# Fitting a minibinder to a strand and helix of HypA

A lone histidine marks this site on the gammaproteobacterial hydrogenase maturation factor HypA, projecting from a helix beside an exposed β-strand.

Target sequence: MHELSLCDDLLGQVLALGRQHQARSIVGITVHVGGLSGVEPMLLATAFEICRVGTLAEQARLVLEPIPVRVHCNHCGIESETPNNHLQCPVCQSPDTDMVSGDELILARVELDTACV

Starting 92-residue minibinder: NLLLLGLLRMMRKRARRLIRERRRERERAGLKGPAIWYAIPQEPKDSGRPYLALLLIEVEKDENGNPIRTIIFIAPPSPEEKKAQEEIRRLQ

Computed backbone of the complex, before any changes:
């Protein structure tokens, strides 16, 4: 499953950060999910439930934040968010646009419990 | 290398702004207590991204100075920083 492979990569990054900072556990993970990333958030969350077992992140709260698609219109020069993650300019309806953002899956935030006695 | 130094200067400037914004967010949320911020570049191979990212590391400490919680924010490059990295790659 595509989401399992992505989850494994994301969790690898999270766990590496936890080790680098001598974390006792991972408390929270925030991921930004682009509307054209090709990632189904519910499937990613399900994959995370599988991947986290037996790791420092087993008790971590996963937060998935949707990120809208933004385009730069080459016809009118306006940068805008598109409805329904379309690549057509919402202002002038030109299809001649460049996607600025919205096709990515980004690890945005990791919260670590570093309390040590 | 002047292009790399320019990139790092841009990233340092943005890091200072992001730290100020994070401080204000904590204040609005009513969170008080000592916190220390660091900002470091994260290499593409360490992040899995095609461009350098910026790590903002917030370390919360108790009243005795012991770390209790660390929050790492990963900021993707600004459009200007992406452009600079593309220019550096083109000249290599």

The binder's third strand paired with that target strand, with Ile68, Thr70, Ile72 and Ile74 making backbone hydrogen bonds. Binder Ile57 and Ile72 rested against the histidine, target His21.

All structures and outcomes here were computed, and none was measured at the bench. Edited residues always belong to the binder, and the partners they touch to the target.

## Candidate 1

D46Y/I68F changed Asp46, which grazed target Gln13 from the first strand, and Ile68, whose backbone paired with Thr114 and Ala115. Predicted binding was about the same, and the starting sequence remained the working design. Phe68 kept the pairing and leaned on Ala115, while Tyr46 still only brushed Gln13.

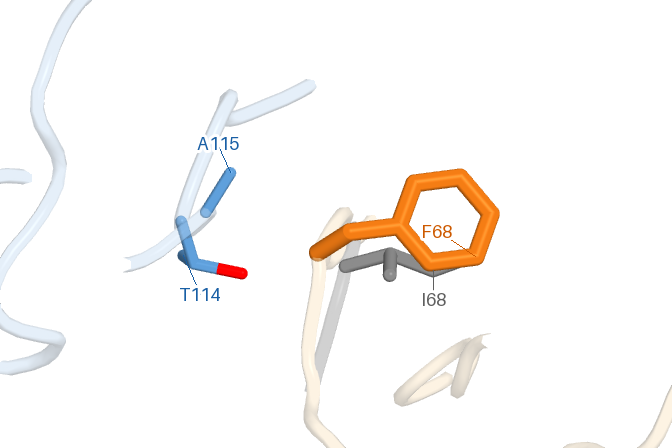
I68F beside Thr114 and Ala115, with the old side chain gray, the new one orange and target residues blue. Dashes in these pictures mark polar contacts in a single prediction; only those that persist from model to model count as bonds in the text.

## Candidate 2

M11L/P44M/Y51R altered the first helix, first strand and second strand, at residues lacking steady target contacts. The modelled interface improved, and this became the working design. Met44 settled against target Gln13, the binder's Lys45 backbone bonded to that glutamine, and Ile74 reached target Arg109. Leu11 and Arg51 stayed out of contact. Replacing proline may have let the strand sit better, though that edit was not isolated.

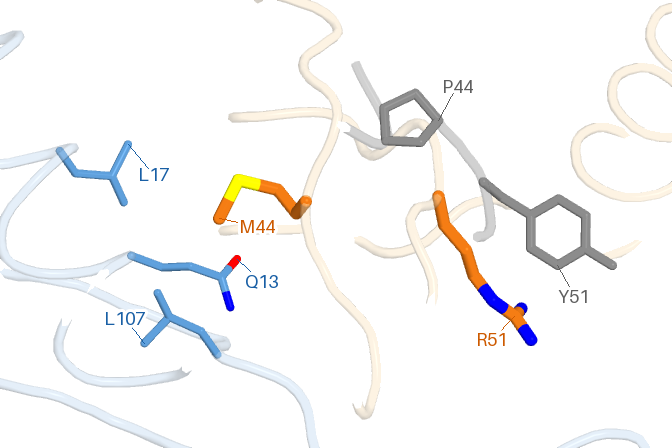
P44M/Y51R with target Gln13, Leu17 and Leu107, the old binder superposed on the new pose.

## Candidate 3

I71Y/F73M replaced two third-strand residues lying against target Arg109, with Ile71 also touching Glu111. Predicted binding was weaker. Met73 still met Arg109, but Tyr71 and the unedited Ile74 lost it. Thinner cover over the arginine perhaps outweighed gains elsewhere, including a salt bridge from Lys45 to target Asp9.

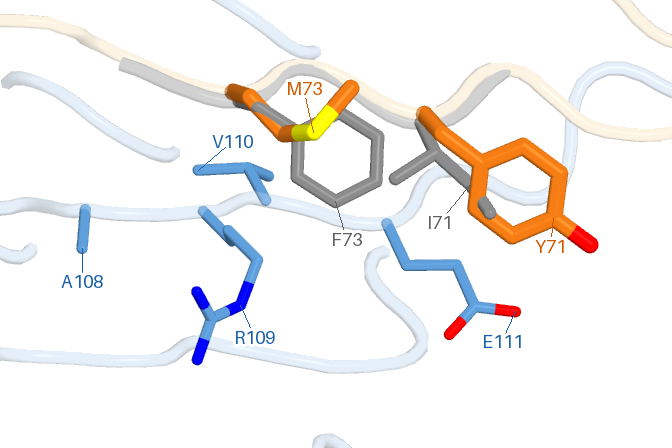
I71Y/F73M opposite target Ala108 through Glu111.

## Candidate 4

In the working design, Asp46 now touched target Glu104 and bonded to the Leu105 backbone, Ile72 lay against Leu17 and His21, and Phe73 covered Arg109. With D46Y/I72Y/F73H, the modelled interface deteriorated sharply. Both tyrosines found contacts, including a hydrogen bond from Tyr72 to His21, but His73 scarcely reached Arg109 and binder Ile57 lost His21. Tyr72 may have crowded its neighbour.

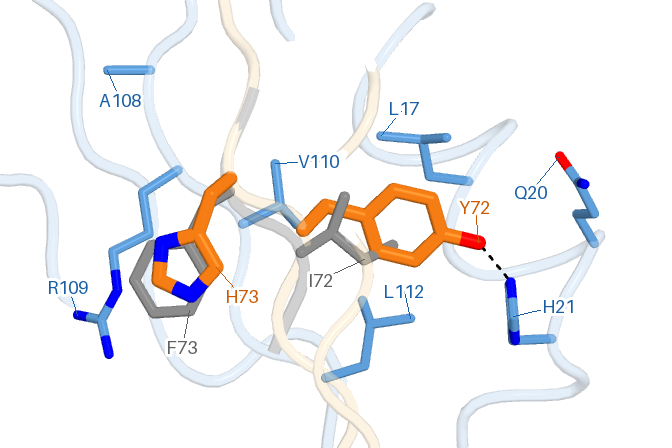
I72Y/F73H among target Leu17, His21, Arg109 and Leu112.

## Candidate 5

R49K/R69E exchanged second-strand Arg49, which had no steady partner, and third-strand Arg69, salt-bridged to target Glu111. The candidate was predicted to bind far more weakly, and could not be placed reliably. Repulsion between the two glutamates was a plausible cause.

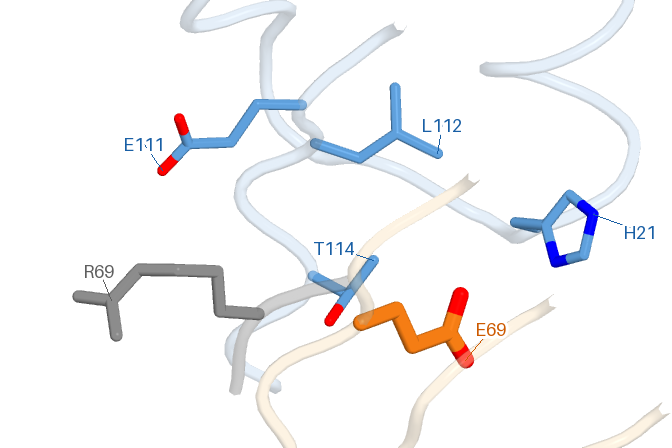
R69E near target Glu111 and Thr114, overlaid on the earlier pose.

## Candidate 6

L55Y/F73E changed second-strand Leu55, which skimmed target Leu17, and the Phe73 ring over Arg109. The modelled interaction got much weaker. Tyr55 engaged Leu17, but Glu73 formed no salt bridge with Arg109, and binder Met44 and Lys45 lost Gln13. An opposite charge was apparently a poor substitute for a broad packing surface.

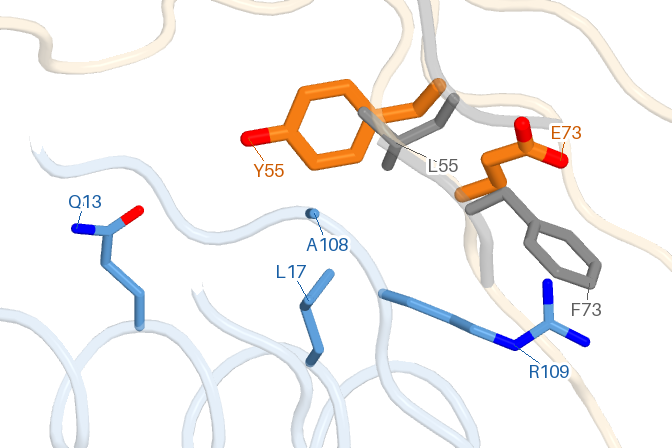
L55Y/F73E with target Gln13, Leu17, Ala108 and Arg109.

## Candidate 7

R49M/I72R replaced the unengaged Arg49 and the isoleucine facing target Leu17 and His21. Predicted binding was far weaker, with no dependable pose. Burying a charge between the target's helix and strand was probably costly.

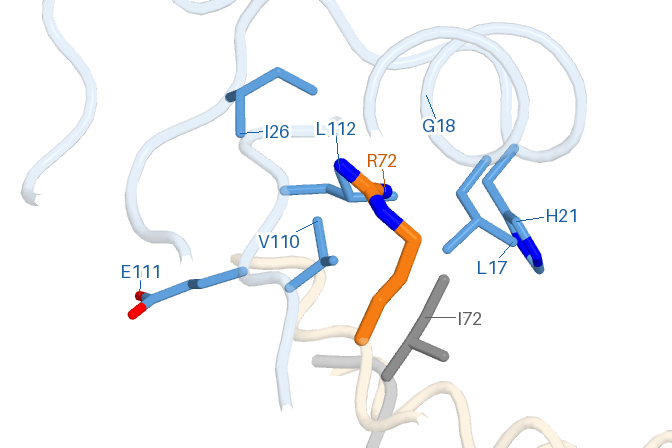
I72R beside target Leu17, His21 and Val110, overlaid on the earlier pose.

## Candidate 8

I57F/I74L/K82N changed second-strand Ile57 on target His21, Ile74 on Leu107 through Arg109, and the noncontacting Lys82 in the second helix. The modelled interface deteriorated badly. Phe57 and Leu74 kept the same partners, while binder Ile72 lost His21. Crowding or leucine's lower strand preference may have contributed, but the contacts hardly explained so large a drop.

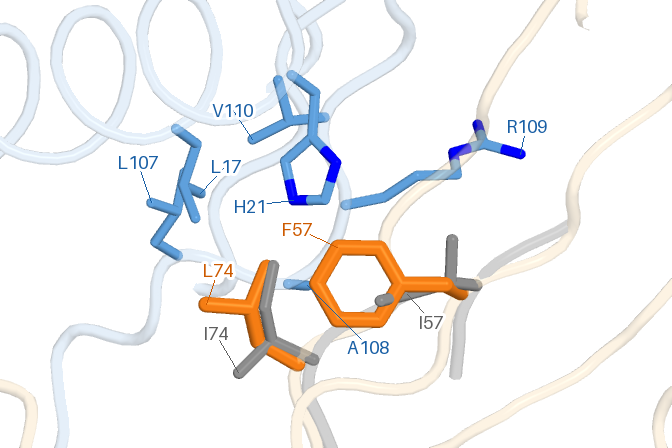
I57F/I74L with target His21 and Leu107 through Val110.

## Candidate 9

Q42L/I72V altered first-strand Gln42, which brushed target Leu17 and Gln20, and shortened Ile72 against Leu17 and His21. This pair was predicted to bind much more weakly. Val72 no longer reached His21, Leu42 had no steady partner, and Ile74 lost target Arg109. Several small losses may have compounded.

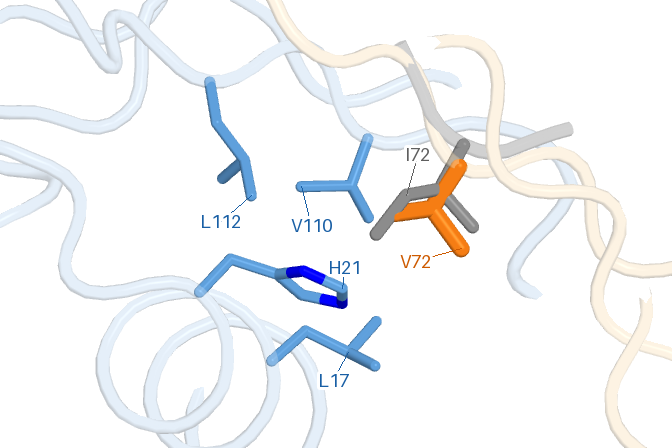
I72V among target Leu17, His21, Val110 and Leu112.

## Candidate 10

K45T/R69L changed Lys45, whose backbone bonded to target Gln13, and Arg69, the partner of Glu111. The edits were predicted to be very harmful, leaving no trustworthy pose. Leucine can mimic arginine's hydrocarbon stem but not its charge, which pointed toward the missing salt bridge.

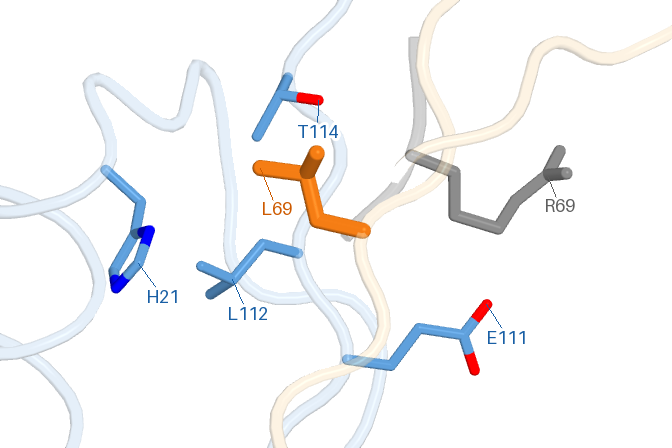
R69L near target Glu111 and Thr114, superposed on the earlier pose.

## Candidate 11

R49Y/I68T/R69I replaced the noncontacting Arg49, Ile68 against target Ala115, and Arg69 against Glu111. The modelled interaction got far weaker, and the binder's placement was uncertain. Loss of the charge pair was again a suspect, though the other edits could have contributed.

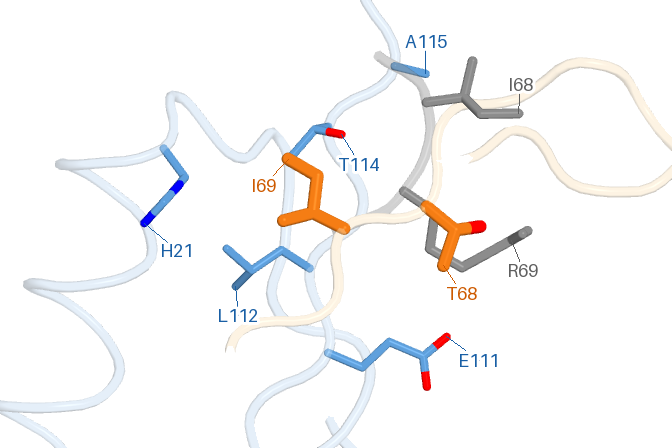
I68T/R69I beside target Glu111, Thr114 and Ala115, overlaid on the earlier pose.

## Candidate 12

K45G/I72V/F73Y changed Lys45 at target Gln13, Ile72 at Leu17 and His21, and Phe73 at Arg109. Predicted binding was weaker. Gly45 kept the backbone bond and Tyr73 kept Arg109, but Val72 fell short of His21. Glycine may also have loosened the first strand.

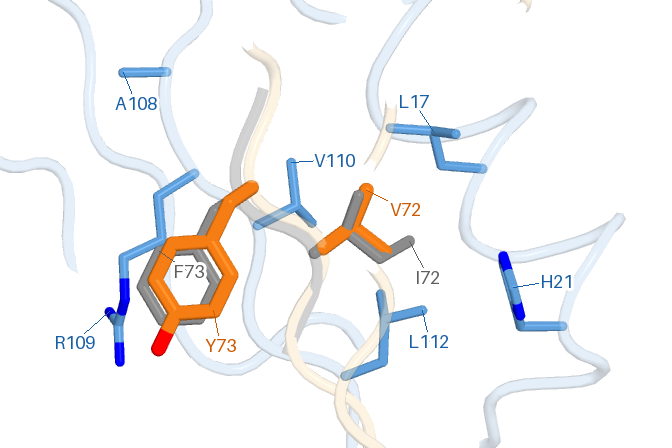
I72V/F73Y with target Leu17, His21 and Arg109.

## Candidate 13

I57A/I71R/F73M trimmed Ile57 at target His21 and replaced Ile71 and Phe73 over Arg109. The modelled interface deteriorated severely, and no convincing pose emerged. Alanine probably offered the histidine too little surface, while Arg71 would have brought like charges together.

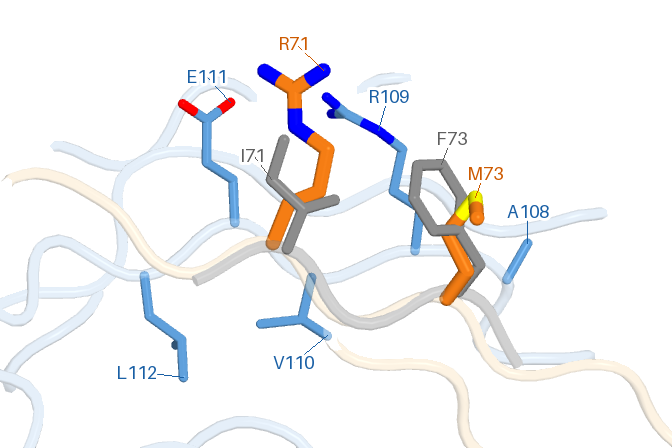
I71R/F73M opposite target Arg109 and Glu111, overlaid on the earlier pose.

## Candidate 14

K45Y/I72V put a ring at the position bonded to target Gln13 and shortened the side chain facing Leu17 and His21. Together the edits were predicted to be harmless, and the working design stayed unchanged. Val72 again lost His21, while Tyr45 added packing against Gln13. Either that compensated, or valine itself cost little and its earlier companions did the damage.

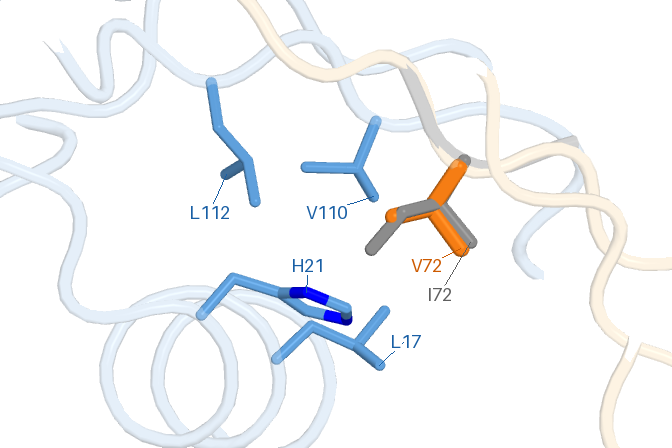
I72V beside target Leu17, His21, Val110 and Leu112.

## Candidate 15

Y38S/I68L/R69A changed first-strand Tyr38, which grazed target His21, along with Ile68 at Ala115 and Arg69 at Glu111. Predicted binding was much weaker, with no reliable placement. Alanine could supply neither arginine's packing nor its salt bridge, a likely part of the explanation.

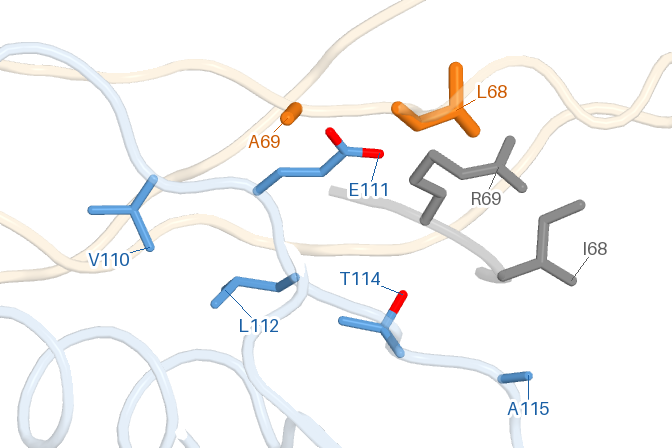
I68L/R69A near target Glu111, Thr114 and Ala115, superposed on the earlier pose.

## Candidate 16

M44F/I68V/I71L made hydrophobic swaps at Met44 on target Gln13, Ile68 on Ala115, and Ile71 on Arg109 and Glu111. The candidate was predicted to bind far more weakly. No dependable pose remained to explain why, although phenylalanine's bulk or the loss of strand-favoring β-branching at 71 might have mattered.

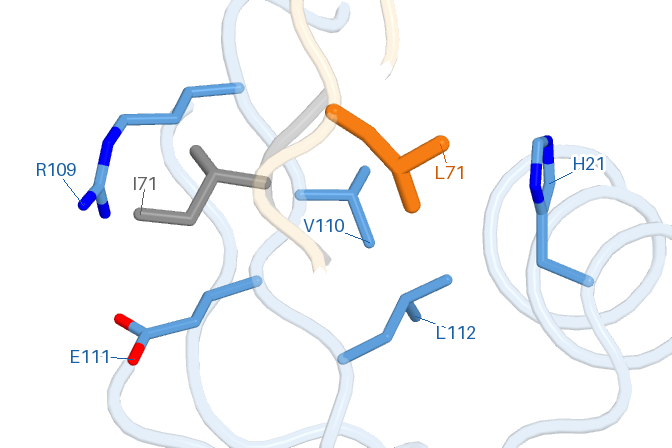
I71L by target Arg109 and Glu111, overlaid on the earlier pose.

## Candidate 17

R49E/T70I reversed the charge of the unengaged Arg49 and replaced Thr70, which paired with and leaned on target Leu112. The modelled interaction got weaker. Ile70 added contacts with His21 and Thr114, but binder Ile72 lost His21, suggesting that the two isoleucines competed for space.

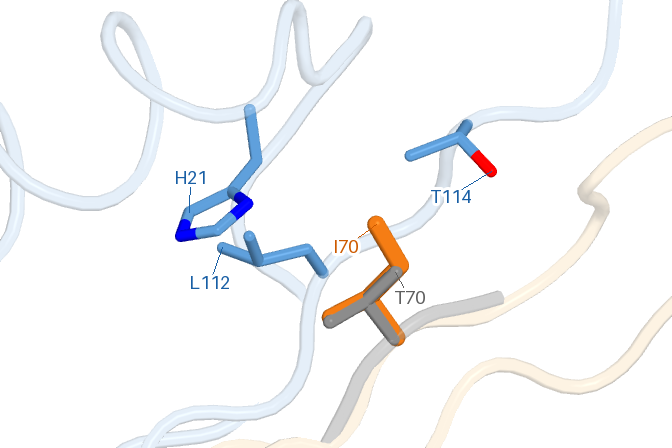
T70I with target His21, Leu112 and Thr114.

## Candidate 18

L3K/D46I changed Leu3, a first-helix residue without steady target contact, and Asp46, which touched target Glu104 and bonded to the Leu105 backbone. Predicted binding was stronger, and this became the working design. Ile46 only skimmed Glu104 through Ile106, but binder Ser47 now rested on Glu104. Removing a negative charge beside that glutamate may have helped, although Lys3 could also have contributed.

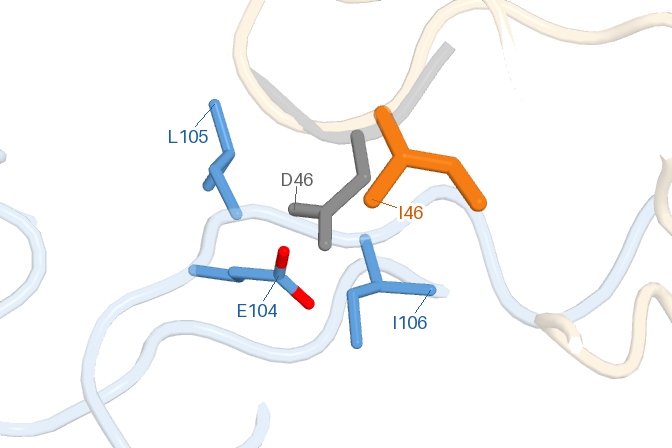
D46I beside target Glu104, Leu105 and Ile106.

## Candidate 19

I46V/I71P/I72M changed the lightly engaged Ile46, Ile71 on target Arg109, and Ile72, now against Leu17, His21 and Leu112. The modelled interface deteriorated greatly, leaving no credible pose. Proline lacks an amide hydrogen and constrains the backbone, so it probably disrupted the pairing strand.

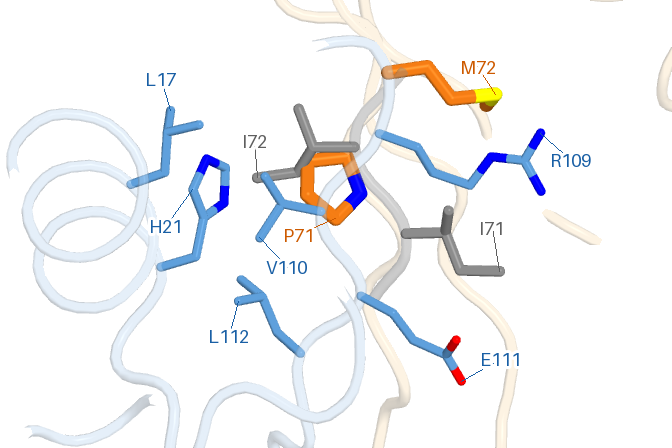
I71P/I72M with target Leu17, His21 and Arg109 through Leu112, overlaid on the earlier pose.

## The final design and what HypA wants

The best design was candidate 18, carrying L3K/M11L/P44M/D46I/Y51R. Its modelled interface was confidently placed and far better than the starting one.

Final sequence: NLKLLGLLRMLRKRARRLIRERRRERERAGLKGPAIWYAIPQEMKISGRPRLALLLIEVEKDENGNPIRTIIFIAPPSPEEKKAQEEIRRLQ

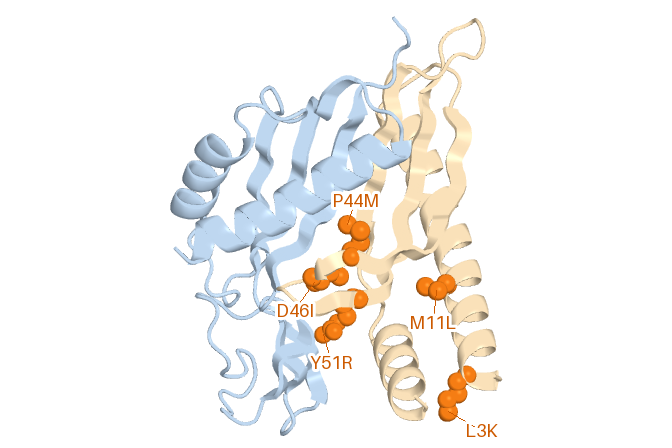
The final complex, with the target pale blue, the binder pale orange and side chains that differ from the start as orange spheres.

The predictions favored an intact third strand, with binder positions 68, 70, 72 and 74 pairing along target Ala108 to Ala115. Toward the target helix they favored moderate aliphatic side chains: Ile57 on His21 and Ile72 on Leu17, His21 and Leu112, flanked by the small Thr70 and by Ile74. Valine at 72 was tolerated in only one combination.

On the strand's other face, they favored Arg69 opposite target Glu111, with Ile71 and Phe73 covering Arg109. Every candidate that altered one of these three was predicted to bind more weakly, and all those lacking Arg69 lost a reliable pose, though other edits always came along.

The modelled gains accompanied first-strand edits: methionine at 44 against target Gln13, and an uncharged isoleucine at 46 near Glu104. Polar binder residues completed that edge, with Gln42 bonding to target Gln20, Lys45 bridging to Asp9 and Ser47 bonding to the Leu105 backbone. The predictions thus favored refining this flank while avoiding proline in the pairing strand, charge at 71 to 73, and extra bulk around the target's histidine.